A binder for this site on the DUF4911 domain-containing protein from Desulfobulbaceae has to satisfy several kinds of chemistry at once. The site includes a β-strand edge that offers backbone hydrogen bonds, nonpolar side chains on that strand and a neighboring helix, and a rim of charged residues. Covering the nonpolar surface means also coming to terms with the charges around it.

Target sequence: MKPNLNTLDQLFLRISEEKFHYLKSILEGYDNFGVLTSCPEKHGVVVLRFSPGLKKEILELLGSLSEVLKKH

Starting design, a 90-residue minibinder: SEIEKLEEIVKEAINDPEVKYTSEIYEEDGIIYADLKLISDGRVLEIEIILLDSDPDIIIIIVKTPIKSQKDRDLLYNFIKNLFEGFEKQ

Folding the sequences together gives this model.
């Protein structure tokens, strides 16, 4: 079943470039969590496009990674 | 308070007097949520800001409305840019 573009939400998060690659690797280990890209309009901001049904799981993951993701 | 700081940042990030907004800011399980509606020309963008930690180093912005026009995309990205710049001033 193809995802419908009208069913994907966008999540914006500020992280460092090193943390972007780290987070991207973790997210790729989960099927269907979404696609992480950089935001061209603002340096240091990344965009995760994801299915709304996974919102809680994604927030729980980001919460568990919060200390690692914090800017130094 | 953190809620008052967030409201001021949101107000300043809306840098267009023709854009109206409503906000509902609440705390659930120690997490602060701001549910926003940005209203321009009868169109509504639904946005949620989530502060996962009382320290505002982790800021998540979720856009709930499908973006169907360049005008809506421009409004959204300008708001996102201004919002993060507001947090950086802290």
């Amino acid at each position: 079943m193809k995802p419908n573009l009208n069913t994907l939400d966008q999540l914006f998060l500020r992280i460092s470039e090193e943390k972007f690659h780290y987070l991207k690797s973790i997210l790729e280990g989960y099927d269907n969590f979404g696609v992480l890209t950089s935001c061209p309009e603002k340096h240091g901001v990344v965009v995760l496009r994801f299915s709304p049904g996974l919102k809680k799981e994604i927030l729980e993951l980001l919460g568990s990674l919060s200390e690692v993701l914090k800017k130094h | 308070s953190e809620i008052e700081k967030l409201e001021e940042i949101v107000k300043e990030a809306i840098n267009d007097p023709e854009v109206k907004y409503t906000s509902e800011i609440y705390e659930e399980d120690g997490i602060i949520y701001a549910d926003l509606k940005l209203i321009s020309d009868g169109r509504v963008l639904e946005i949620e800001i989530i502060l996962l930690d009382s320290d505002p180093d982790i800021i998540i912005i979720i856009v709930k409305t499908p973006i169907k026009s360049q005008k809506d995309r421009d409004l959204l990205y300008n708001f996102i840019k201004n919002l993060f710049e507001g947090f950086e001033k802290q």

In the starting design, the binder's fourth strand pairs with the target's edge, Ile61 and Val63 forming backbone hydrogen bonds with target Phe12 and Gln10, respectively. The binder's third strand lies against the target helix bearing Lys55, Leu59 and Leu62, while its second helix covers target Phe12 and reaches Arg14, Glu41 and Lys42. All structures here are computed, and each effect on binding comes from a calculated rating of the interface rather than from an experiment. Every edit is made to the binder, starting from the best design so far.

## Design 1: Y77R

Y77R leaves predicted binding about the same. In the binder's second helix, Tyr77 rests against target Phe12 and Glu41, whereas arginine touches only Glu41. Small rearrangements accompany the edit, including a new hydrogen bond from binder Thr65 to the backbone of target Asp9. The aromatic contact appears dispensable, and the edit is not kept.

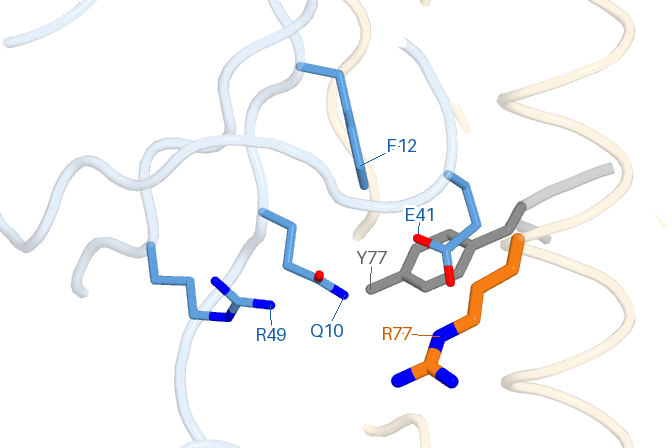
Y77R near target Gln10, Phe12, Glu41 and Arg49, with the old side chain in gray, the new one in orange and the target's residues in blue. Throughout, dashed lines are the polar contacts of just the one model drawn; only those that persist from model to model count as bonds in the text.

## Design 2: F84V

F84V is predicted to diminish binding. Phe84, further along the same helix, sits against target Phe12, Leu13, Arg14 and Val45. With valine the complex cannot be modelled reliably, so the new contacts are unknown. A short, branched side chain probably cannot span the surface that the ring covers.

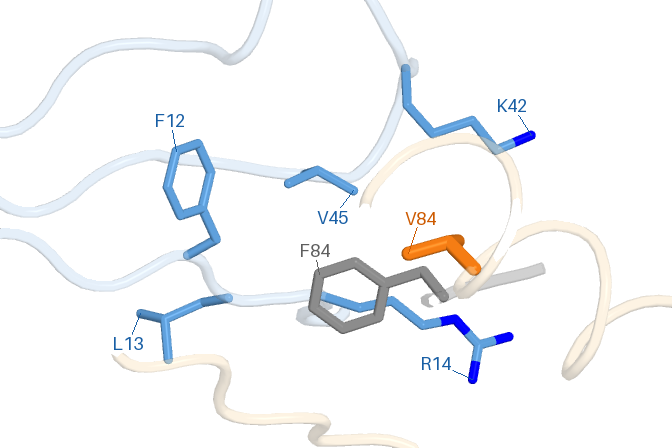
F84V beside target Phe12, Leu13, Arg14, Lys42 and Val45.

## Design 3: I61L

I61L scores below the starting design. Leucine preserves this fourth-strand position's backbone hydrogen bond with target Phe12 and adds side-chain contact with it, but binder Phe84 loses touch with target Leu13 and Arg14. Moving the branch point away from the backbone may disturb the neighboring packing, and leucine also favors strands less than isoleucine does.

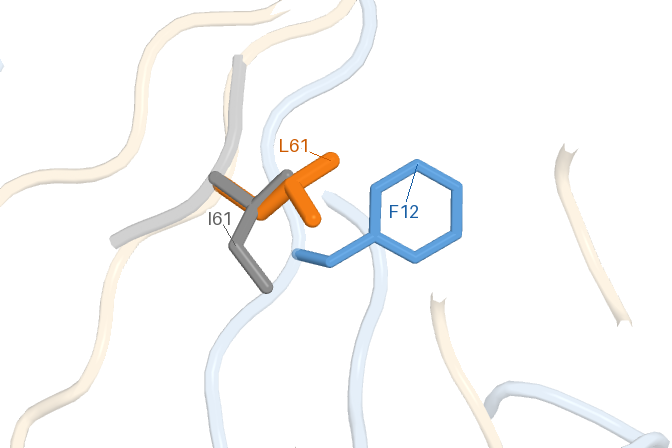
I61L next to target Phe12.

## Design 4: E48R

E48R brings a large predicted loss. Glu48, on the binder's third strand, forms a salt bridge with target Lys55, and the arginine variant has no dependable placement on the target. Charge reversal plausibly turns attraction into repulsion, at a spot where binder Lys64 already lies close to the same lysine.

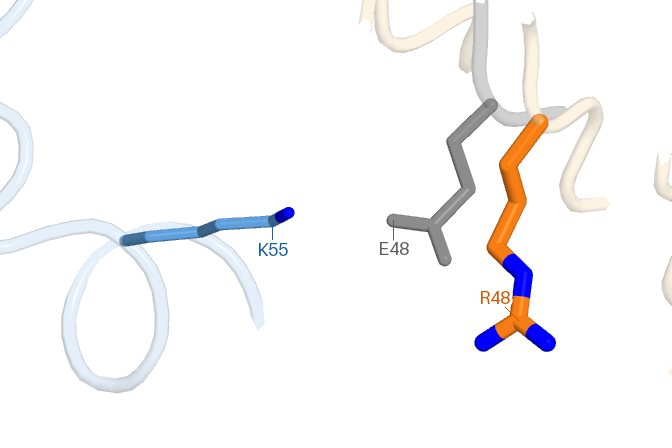
E48R with target Lys55.

## Design 5: F84W

For F84W, the predicted effect is strongly negative. Tryptophan replaces the ring that meets target Phe12, Leu13, Arg14 and Val45, and the resulting arrangement is too uncertain to interpret. Since both a smaller and a larger side chain lose ground, the patch seems to select for shape as well as nonpolar character.

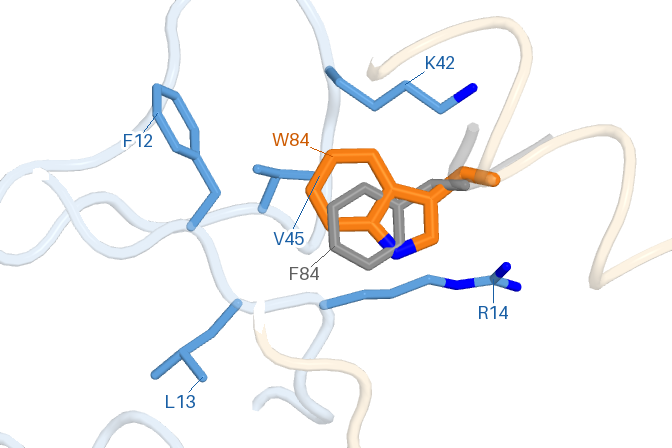
F84W among target Phe12, Leu13, Arg14, Lys42 and Val45.

## Design 6: I60L

I60L scores level with the starting design. On the fourth strand, Ile60 nestles among target Leu11, Leu59 and Leu62. Leucine exchanges Leu59 for Leu13, and binder Ile62 slips away from target Lys55. This leucine-rich surface apparently accepts either isomer, and Ile60 stays.

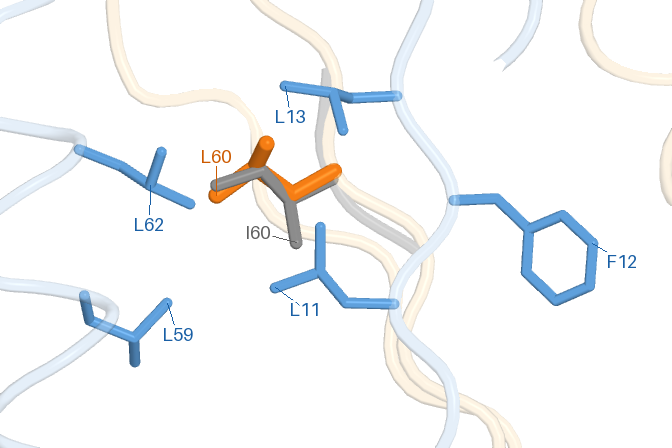
I60L amid target Leu11, Phe12, Leu13, Leu59 and Leu62.

## Design 7: V63T

V63T has no clear predicted effect. Threonine retains valine's backbone hydrogen bond with target Gln10 but gives up side-chain contact with Phe12. Meanwhile, binder Ile61 meets Phe12 and binder Tyr77 forms a hydrogen bond to Gln10, which may compensate. The edit is not adopted.

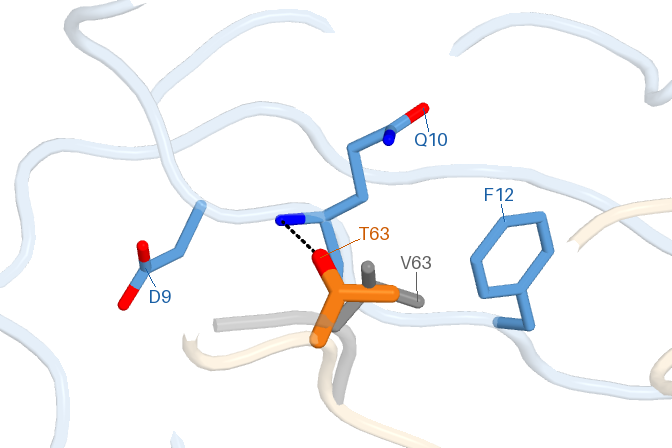
V63T alongside target Asp9, Gln10 and Phe12.

## Design 8: E48F

E48F gives a predicted loss. Phenylalanine cannot replace the salt bridge to target Lys55, and no trustworthy model of the complex emerges. Removing the negative charge costs less than reversing it, a pattern consistent with a real preference for an acid here.

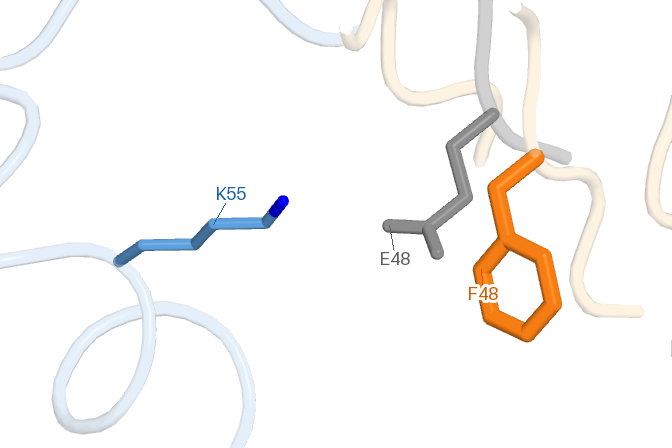
E48F facing target Lys55.

## Design 9: I61T

With I61T, predicted binding is essentially unchanged. The backbone hydrogen bond with target Phe12 persists. Threonine, like isoleucine and unlike leucine, branches at the β-carbon, which suggests that strand-friendly geometry matters more at this position than hydrophobicity. The starting design remains the best design so far.

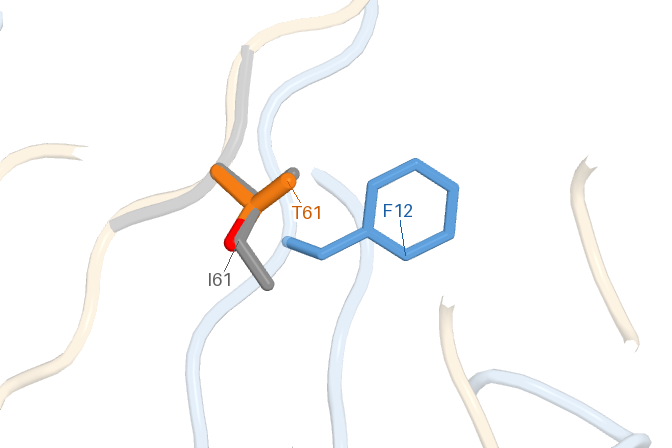
I61T beside target Phe12.

## Design 10: P56S

P56S is predicted to boost binding. Neither proline nor serine makes a lasting target contact from this loop just before the fourth strand, and neighboring binder Asp57 loses contact with target Lys70. The contacts do not explain the gain, although removing proline's backbone constraint might let the loop settle more comfortably. This becomes the best design so far.

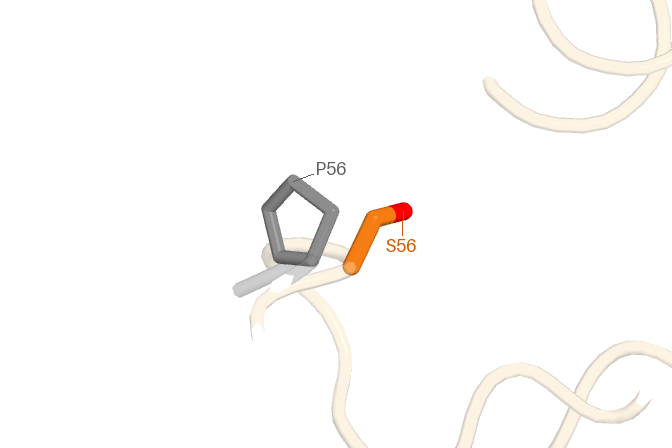
P56S, with no target residue near enough to be drawn.

## Design 11: I50A

I50A scores about the same as the P56S design. Shortening this third-strand side chain removes its contact with target Leu59. Elsewhere, binder Asp57 regains target Lys70, while binder Tyr77 parts from target Glu41 and binder Glu88 loses its salt bridge with target Lys42. Ile50 seems to contribute little, but it is retained.

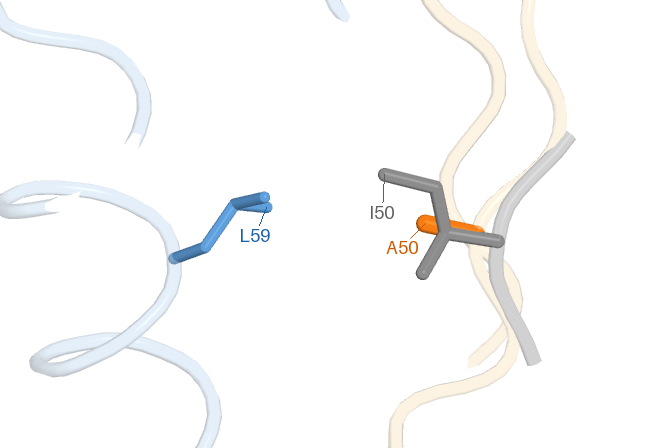
I50A opposite target Leu59.

## Design 12: I62M

A large predicted loss follows from I62M. Ile62, in the paired strand, lies against target Leu11 and Lys55. Methionine keeps both and also reaches Phe50, so lost contacts cannot account for the result. Its flexible, unbranched side chain may support the strand less well or crowd the interface.

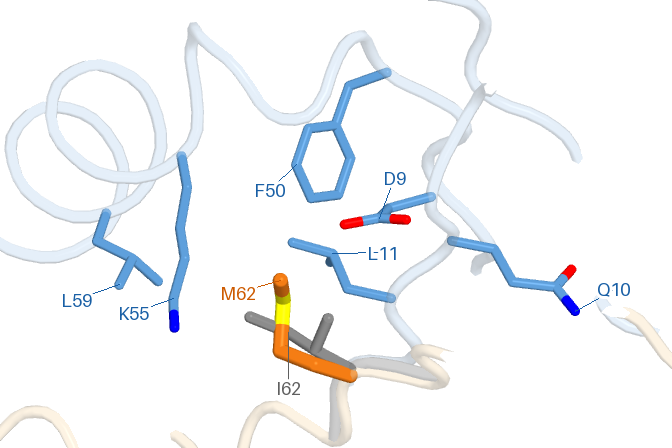
I62M surrounded by target Asp9, Gln10, Leu11, Phe50, Lys55 and Leu59.

## Design 13: I50M

I50M scores far below the best design so far. Methionine touches target Leu59 just as isoleucine does, and binder Ile62 now meets Leu59 too, leaving no obvious cause among the contacts. Because alanine is tolerated here, difficulty accommodating a longer side chain is a plausible explanation.

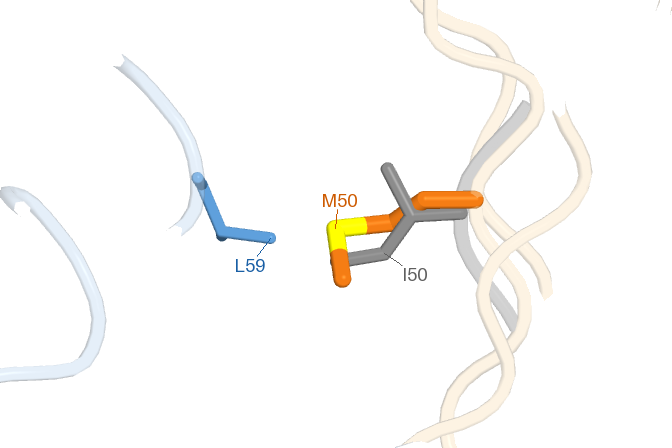
I50M near target Leu59.

## Design 14: I80V

The predicted effect of I80V is neutral. In the second helix, valine maintains isoleucine's contact with target Phe12, and binder Ile61 also comes to rest on that ring. The extra carbon of isoleucine appears unnecessary for covering Phe12, but the edit is not carried forward.

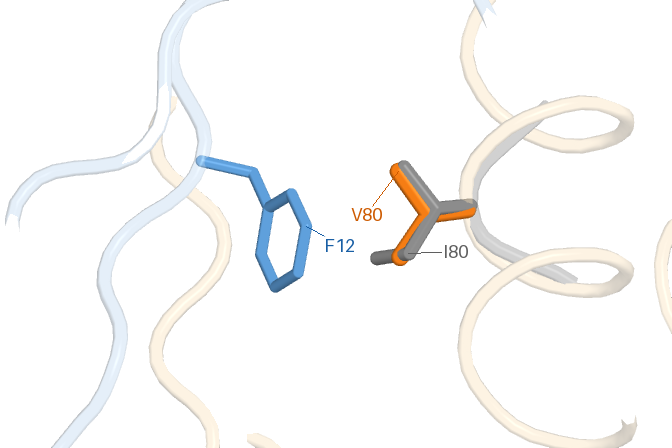
I80V against target Phe12.

## Design 15: I58L

I58L yields a predicted gain. Near the start of the fourth strand, Ile58 touches target Ser66 and Lys70. Leucine keeps only Ser66, while binder Asp57 takes up contact with Lys70. Leucine's shape may fit better against the end of the target helix, though the contacts alone do not establish this. P56S/I58L is now the best design so far.

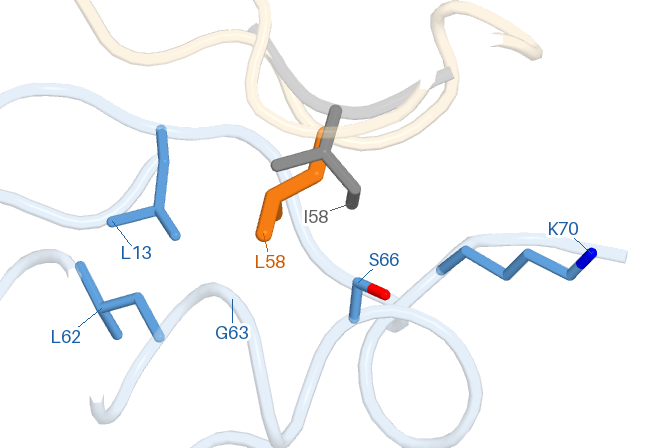
I58L near target Leu13, Leu62, Gly63, Ser66 and Lys70.

## Design 16: Y77R

Added to P56S/I58L, Y77R makes little predicted difference. Arginine again gives up tyrosine's contact with target Phe12, but this time forms a salt bridge with target Glu41. An ion pair at the rim, where water competes, may be worth about as much as the aromatic packing it replaces. Tyr77 remains.

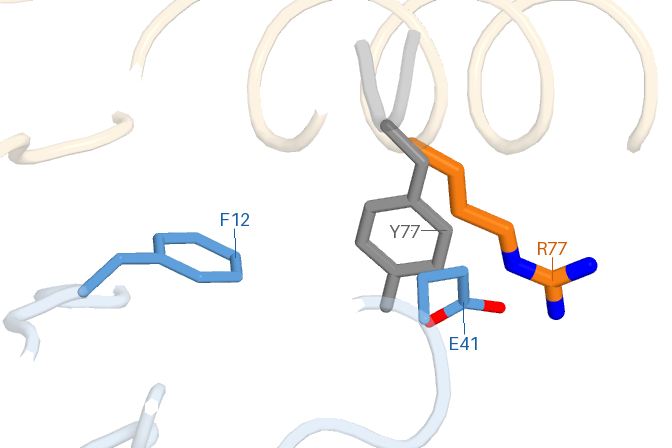
Y77R with target Phe12 and Glu41.

## Design 17: I59W

I59W scores above P56S/I58L. On the fourth strand, isoleucine only grazes target Phe12, Leu13 and Arg14, and tryptophan likewise just brushes Phe12 and Leu13. The larger changes lie elsewhere: binder Leu52 gains target Leu59 and Gly63, and binder Asp53 meets Ser66, while binder Asp57 and Ile60 let go of Lys70 and Leu62, respectively. The bulky ring may act indirectly, by adjusting how the binder's sheet sits on the target helix. P56S/I58L/I59W becomes the best design so far.

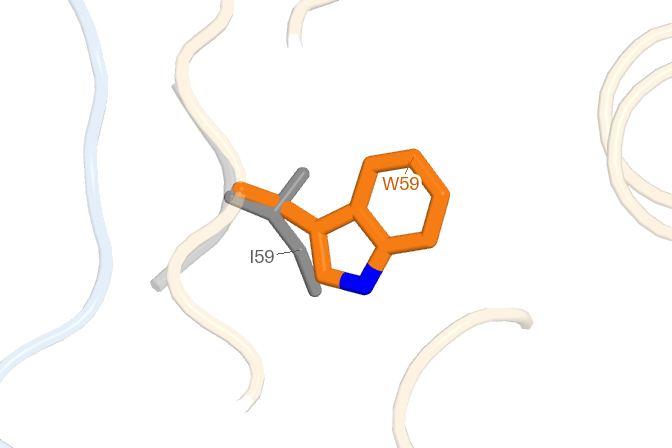
I59W, with no target residue within drawing range.

## Design 18: E46K

The predicted effect of E46K is negative. Neither side chain at this third-strand position engages the target steadily. Binder Lys64 gains a salt bridge with target Asp9, but binder Asp74 approaches the like-charged target Glu41. That repulsion, or added positive charge in a region already holding several lysines, could outweigh the new pair.

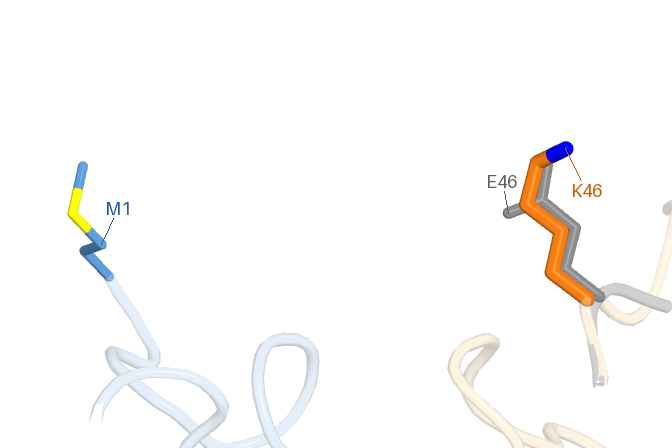
E46K with target Met1.

## Design 19: F84W

On the P56S/I58L/I59W background, F84W is predicted to diminish binding. Phenylalanine here touches target Phe12, Leu13, Arg14, Lys42 and Val45, whereas tryptophan retains only Leu13 and Arg14, and binder Ile61 also loses Phe12. The larger ring apparently cannot seat itself in the same way, so Phe84 stays.

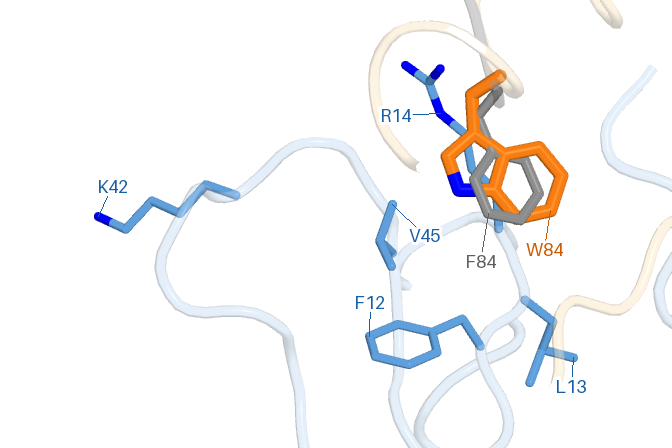
F84W beside target Phe12, Leu13, Arg14, Lys42 and Val45.

## The final design and what the target favors

The best design overall is P56S/I58L/I59W, which scores far above the starting design and has a confidently predicted interface.

Final sequence: SEIEKLEEIVKEAINDPEVKYTSEIYEEDGIIYADLKLISDGRVLEIEIILLDSDSDLWIIIVKTPIKSQKDRDLLYNFIKNLFEGFEKQ

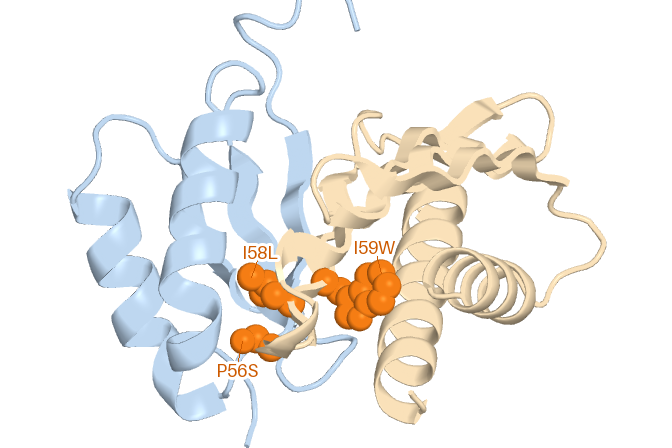
The whole final complex, with the target in pale blue, the binder in pale orange and the side chains that differ from the start as orange spheres.

The predictions favor a binder strand whose backbone pairs with target Gln10 and Phe12 through positions 63 and 61. Side chains branched at the β-carbon suit this stretch: isoleucine or threonine at 61, isoleucine at 62, and valine or threonine at 63. Two other binder positions appear especially demanding. Position 84 does best with phenylalanine, spread over the patch around target Phe12, Arg14 and Val45, and position 48 with glutamate opposite target Lys55.

The computed gains come from the strand's beginning and the loop before it, with serine at 56, leucine at 58 and tryptophan at 59, probably through improved fit. In the final model, binder Ser56 touches target Ser66 and Lys70 and forms a hydrogen bond with Glu67, contacts not steadily present when it is first introduced. There is more latitude at binder positions 60 and 80, where a similar aliphatic residue serves equally well, at 50, which tolerates alanine, and at 77, which accepts arginine.

The predictions argue against methionine at binder positions 50 and 62, leucine at 61, valine or tryptophan at 84, lysine at 46, and removing or reversing the negative charge at 48. On this target, they favor side chains that match the local shape and charge over those that merely add contacts.